# A nanobody against a Vulcanimicrobiota peptidase A2 domain-containing protein

Target sequence, possibly a single domain of the protein: MKGYGWPIAPLLAALVKSTASAATLDPATMADGTYTVKVEQVIDARHLKVLLLDSGAEATLAAGRPTVNFSTVRPDDQLKLSTIKGQVVVYVDLTAH

Starting nanobody (VHH): QVQLQESGGGSVQAGGSLRLSCVASGSTLSIYLTDWYRQAPGKQRELVAGIDIGGIINYGDFVKGRFTISRDNAKNTVYLQMDSLKPEDTAVYYCAAIQFDENYNFYLYWGHGTQVTVSS

The site on the target includes strand residues G33, T34, K80 to I84 and V89 to V92, together with loop residues D32, G64 to T67, K85 and L94. The starting nanobody meets the strands mainly through CDR3 and the R65 loop through CDR1 and CDR2, while its framework residues Y37 and W110 lie against target I84.

All structures and binding outcomes here are computed, not measured in the lab. Each round edits the incumbent, the best nanobody so far, and is judged against it. Numbering is sequential along each chain and follows no antibody scheme.

## Round 1: L108T

L108, in CDR3, rests against target D32 and I84. With L108T, predicted binding is about unchanged, and the starting design remains the incumbent.

Threonine makes no lasting contact, but binder I98 trades target V90 for I84 and V89, and binder F106 reaches target S82. These neighbors may make up for the missing leucine.

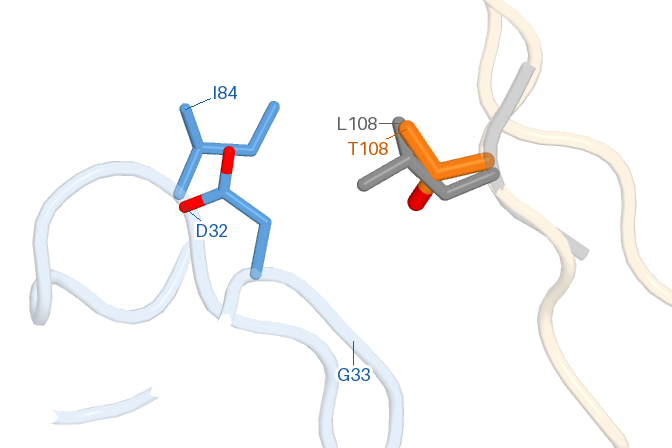
L108T near target D32, G33 and I84, with the old side chain in gray, the new one in orange and target residues in blue. Each close-up shows one of several predicted models, with close polar atoms joined by dashes; some don't hold up in repeat predictions, and the text doesn't count them.

## Round 2: D35L

D35, in CDR1, forms a salt bridge with target R65. D35L makes the nanobody far stickier in the prediction and becomes the incumbent.

The salt bridge is gone, and L35 takes over the contact with target V89 from binder L33. Burying a carboxylate beside a valine probably costs more than the ion pair repays, whereas leucine suits that nonpolar surface.

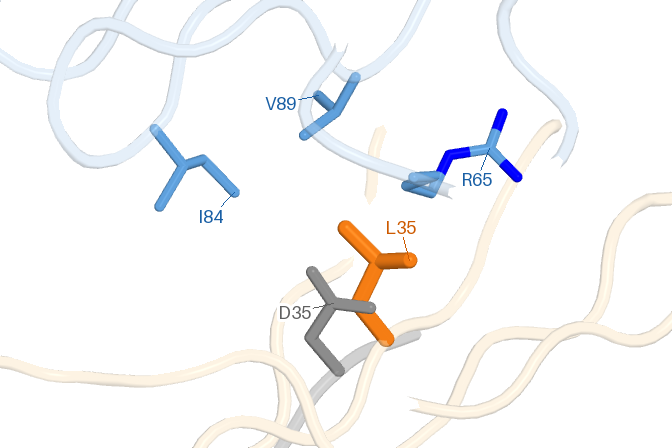
D35L with target R65, I84 and V89.

## Round 3: L33N + F106G

L33, in CDR1, leans on target R65. F106, in CDR3, makes a backbone hydrogen bond to target T34 and packs against T34, K80, L81, V90, Y91 and V92. Predicted binding drops sharply with L33N + F106G, and neither edit is kept.

No reliable complex emerges. Removing a ring with such broad contact is the likelier cause, although the polar residue at 33 may contribute.

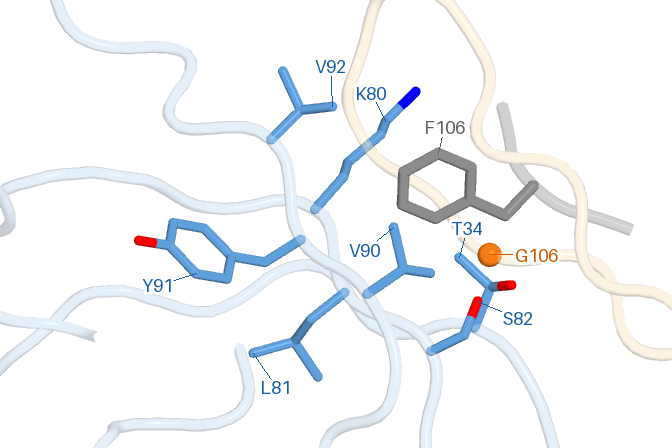
F106G, laid onto the earlier design's pose, with target T34, K80, L81 and V90 to V92.

## Round 4: N58Q

N58, in CDR2, sits against target R65 and P66. N58Q lowers the computed affinity, so the incumbent stands.

Glutamine keeps those contacts, reaches target T67 and hydrogen-bonds to both R65 and T67. The contacts do not explain the loss, though ordering a longer, more flexible side chain may cost more than the new bonds return.

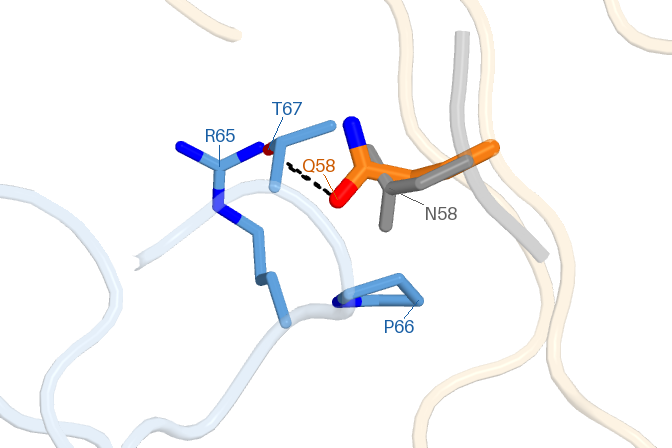
N58Q with target R65, P66 and T67.

## Round 5: L33V + Y104H

L33 rests on target R65, and Y104, in CDR3, covers target V92 and L94. Predicted engagement improves with L33V + Y104H, and both edits carry forward.

V33 only grazes target R65 and V90, and H104 retains just L94. Elsewhere, binder L35 now lies against R65 and binder D52 forms a salt bridge with it. The smaller valine may let the arginine settle among these neighbors, but the two edits cannot be credited separately.

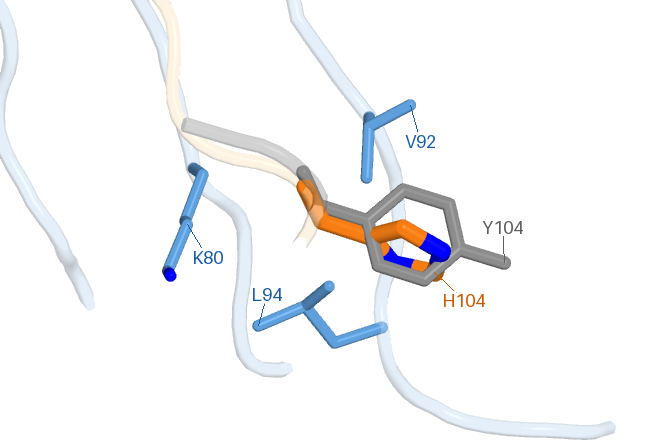
Y104H with target K80, V92 and L94.

## Round 6: F106S + L108V

F106 spans the target strands at T34, K80, L81 and V90 to V92, while L108 touches target D32 and I84. Modelled binding is far weaker with F106S + L108V, and the pair is dropped.

S106 keeps the backbone bond to T34 and adds hydrogen bonds to T34 and S82. V108 lies on G33 and I84, and binder F100 reaches target V90. Polar bonds seem a poor substitute for the ring's packing, though the valine's share is unknown.

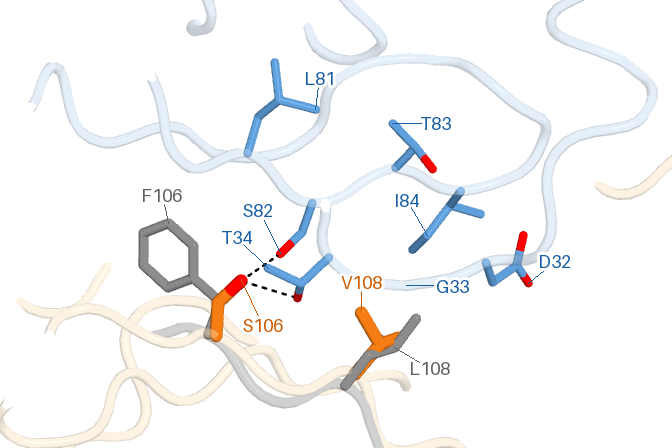
F106S + L108V with target D32 to T34 and L81 to I84.

## Round 7: Y59L + I98A

Y59, in CDR2, brushes target P66, and I98, in CDR3, packs against target V90. Y59L + I98A leaves the nanobody much less sticky in the prediction, so the incumbent holds.

The variant has no dependable placement on the target. Alanine may leave a gap over V90, or losing the tyrosine may unsettle CDR2.

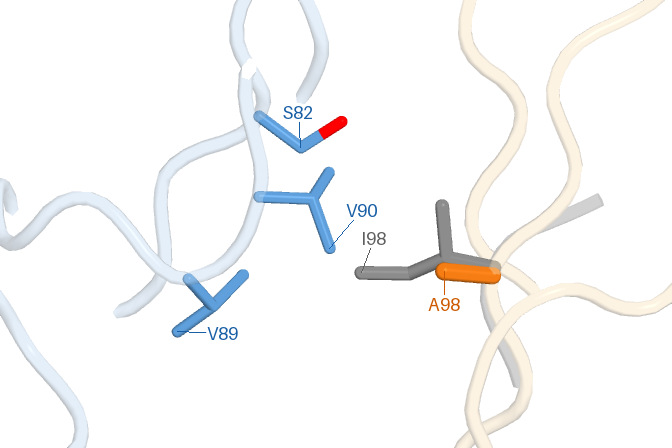
I98A, laid onto the earlier design's pose, with target S82, V89 and V90.

## Round 8: I56V + I98Q

I56, in CDR2, is in slight contact with target T67, and I98 lies on target V90. Expected binding falls steeply with I56V + I98Q, and both edits are discarded.

The binding mode is again uncertain. Trimming a methyl group from I56 looks mild, so suspicion falls on the polar amide placed against a valine.

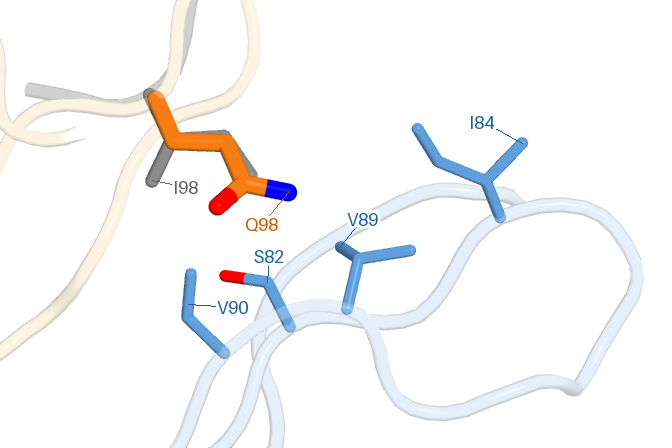
I98Q, laid onto the earlier design's pose, with target S82, I84, V89 and V90.

## Round 9: Y59T + N105I

Y59 is just within reach of target P66, and N105, in CDR3, hydrogen-bonds to target K80. Y59T + N105I greatly decreases predicted affinity and is not adopted.

No trustworthy structure results. An isoleucine side chain cannot accept a hydrogen bond from lysine, but this is also another variant lacking Y59, so either edit could be responsible.

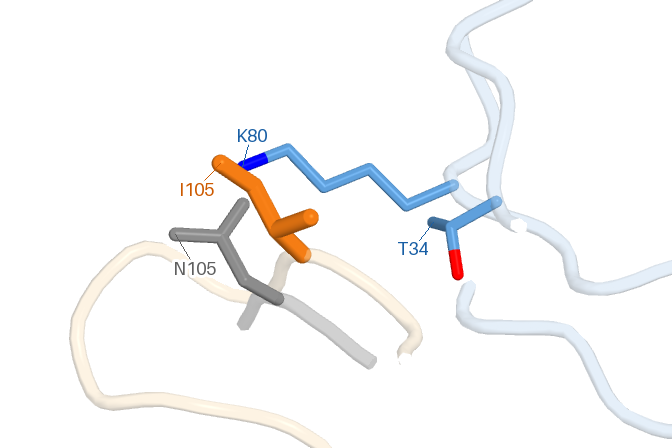
N105I, laid onto the earlier design's pose, with target T34 and K80.

## Round 10: N58D

In the incumbent, N58 hydrogen-bonds to target R65 and lies against R65 and P66. Computed engagement improves with N58D, which becomes the incumbent.

D58 forms a salt bridge with R65, hydrogen-bonds to target T67, including its backbone, and fits along R65 to T67. Binder I56 also settles onto T67. Aspartate probably succeeds by adding a complementary charge without glutamine's extra length. Compared with round 2, this suggests that the value of an acid near R65 depends on its surroundings: here the loop offers hydrogen-bond partners as well.

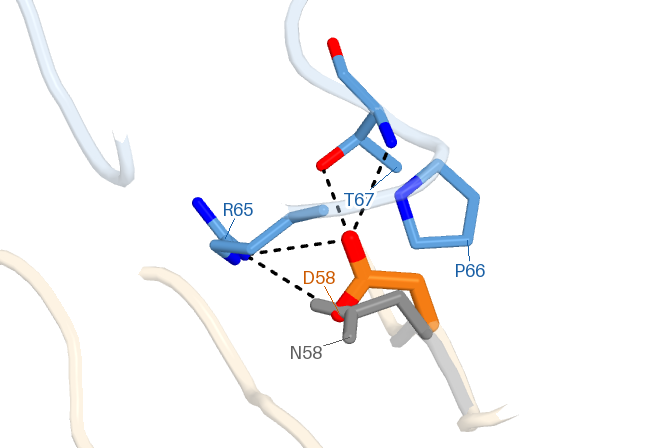
N58D with target R65, P66 and T67.

## Round 11: D58H + F106L

D58 holds the target's R65 to T67 loop, and F106 covers the strands around target T34 and V90. Predicted binding is much weaker with D58H + F106L, so the incumbent stays.

The nanobody shifts position. H58 lands on target W6, outside the original site, L106 has no stable partner, and binder I56 leaves T67. Altering both well-connected residues at once probably leaves too little to hold the original arrangement.

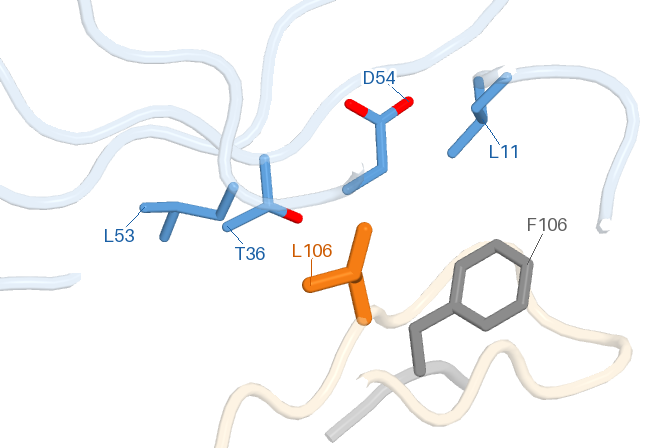
F106L, with the old binder laid onto the new pose, near target L11, T36, L53 and D54.

## Round 12: D58K

D58 pairs with target R65 and hydrogen-bonds to target T67. In the prediction, D58K makes the nanobody far less sticky, and it is set aside.

The complex cannot be placed with confidence. This single edit shows how sensitive position 58 is: lysine likely repels R65, and it cannot accept the hydrogen bonds that aspartate does.

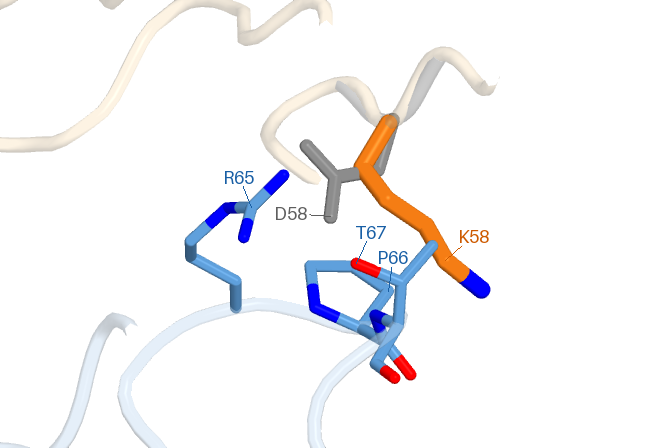
D58K, laid onto the earlier design's pose, with target R65, P66 and T67.

## Round 13: T28I

T28, in CDR1, has no persistent contact with the target. Modelled binding stays about where it is with T28I, and the incumbent keeps its threonine.

Isoleucine finds no partner either, so the added hydrophobic surface presumably has nothing to act on.

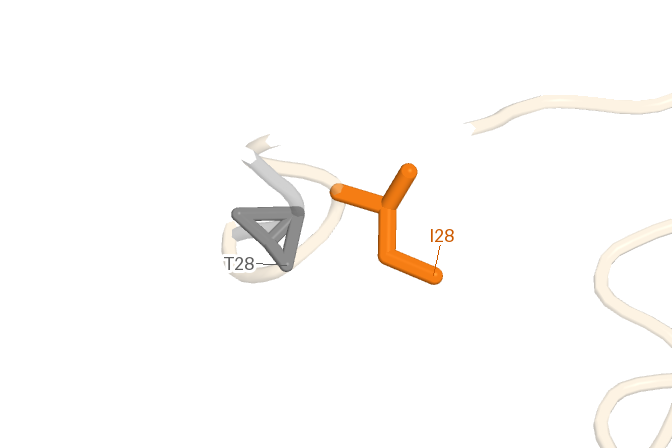
T28I, with no target residue close enough to be drawn.

## Round 14: G50Y + Y59R

Both positions are in CDR2, where G50 skims target R65 and Y59 skims target P66. G50Y + Y59R cuts the expected affinity severely, and neither edit is retained.

There is no credible pose to inspect. A tyrosine in place of glycine could crowd R65, and an arginine brings like charge toward the same loop.

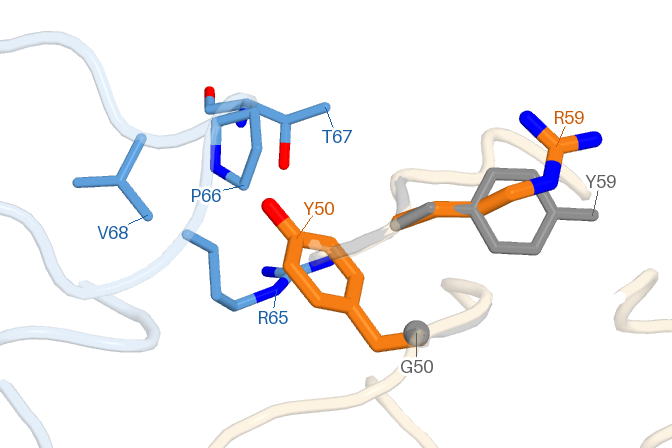
G50Y + Y59R, laid onto the earlier design's pose, with target R65 to V68.

## Round 15: F100L + L108I

In CDR3, F100 makes glancing contact with target V92, and L108 rests on target D32 and I84. Predicted engagement improves with F100L + L108I, giving a new incumbent.

L100 has no regular contact, I108 lies against target G33 and S82, and binder I98 adds target V89 to V90. The gain may come from CDR3 seating more snugly on the strands, though neither edit is tested alone.

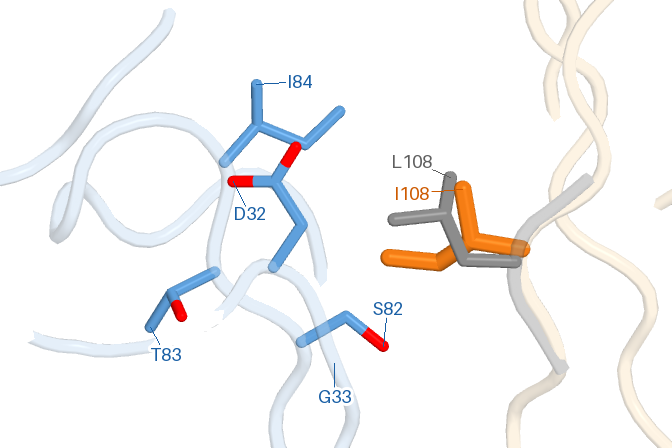
L108I with target D32, G33 and S82 to I84.

## Round 16: D58L + I108T

D58 binds the target's R65 to T67 loop, and I108 touches target G33 and S82. Computed binding is far weaker with D58L + I108T, and the incumbent is unchanged.

The placement becomes unreliable. Threonine at 108 is tolerated in round 1, albeit in a different background, so the likelier cause is leucine's inability to form the salt bridge and hydrogen bonds at 58.

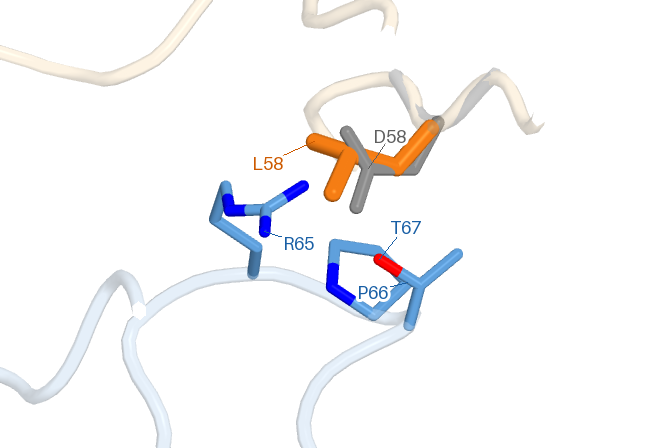
D58L, laid onto the earlier design's pose, with target R65, P66 and T67.

## Round 17: I98A + F106Q

I98 covers target V89 and V90, while F106 spreads over target T34, K80, L81 and V90 to V92. I98A + F106Q renders the nanobody much less sticky in the prediction and goes no further.

No convincing complex forms. Both edits strip nonpolar surface from around V90, which plausibly undoes CDR3's grip.

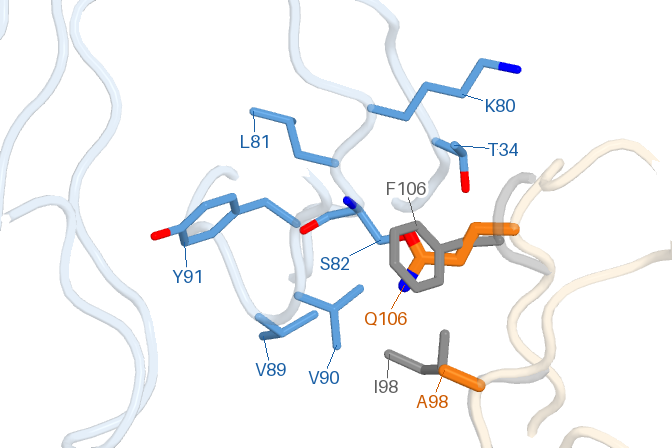
I98A + F106Q, laid onto the earlier design's pose, with target T34, K80 to S82 and V89 to Y91.

## Round 18: V33W + F106Y

V33 lightly touches target R65 and V90, and F106 lies across the strands beside target T34 and L81. Predicted binding plunges with V33W + F106Y, so the incumbent stands.

The prediction does not settle on a pose. Tryptophan may be too bulky beside R65, or tyrosine's hydroxyl may lack room or a partner. The pairing leaves open whether F106Y alone would be tolerated.

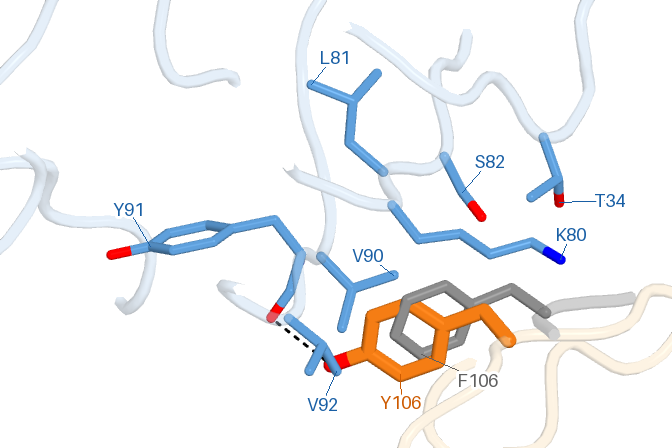
F106Y with target T34, K80 to S82 and V90 to V92.

## The resulting design

The best design is the round 15 incumbent, carrying L33V + D35L + N58D + F100L + Y104H + L108I. Its interface is modelled with confidence, and it is predicted to bind far better than the starting nanobody.

Final sequence: QVQLQESGGGSVQAGGSLRLSCVASGSTLSIYVTLWYRQAPGKQRELVAGIDIGGIIDYGDFVKGRFTISRDNAKNTVYLQMDSLKPEDTAVYYCAAIQLDENHNFYIYWGHGTQVTVSS

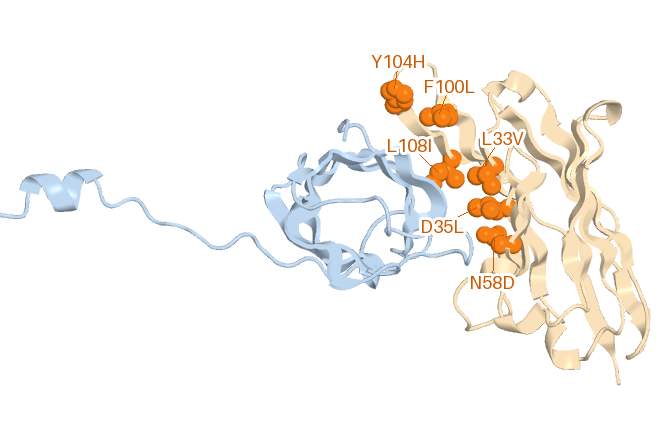
The whole final complex, with the target in pale blue, the binder in pale orange and side chains that differ from the start as orange spheres.

## What this target wants

The predictions favor nonpolar cover for the target's strands. Binder L35 lies on target V89 and the side of R65, and it clearly outperforms aspartate there. Binder I98 covers target V89 and V90, and F106 spans T34, K80, L81 and V90 to V92. Every variant that replaces I98 or F106 fares far worse, although each carries a second edit.

At the target's R65 to T67 loop, the predictions favor a short acid at binder position 58. Aspartate beats asparagine, glutamine falls below asparagine, and lysine is far worse than aspartate.

Around these anchors, the binder keeps N105 bonded to target K80, Y37 and W110 on target I84, and R45 bonded to the backbone of target K85. Of these, only N105 is ever edited, and never alone. Valine at 33, leucine at 100, histidine at 104 and isoleucine at 108 are favored as members of pairs.

The predictions argue against positive charge at 58, an acid at 35, and small or polar residues at 98 and 106. More tentatively, they argue against bulk at 33 or 50 and against replacing Y59. Extra hydrogen bonds alone do not ensure a better predicted binder.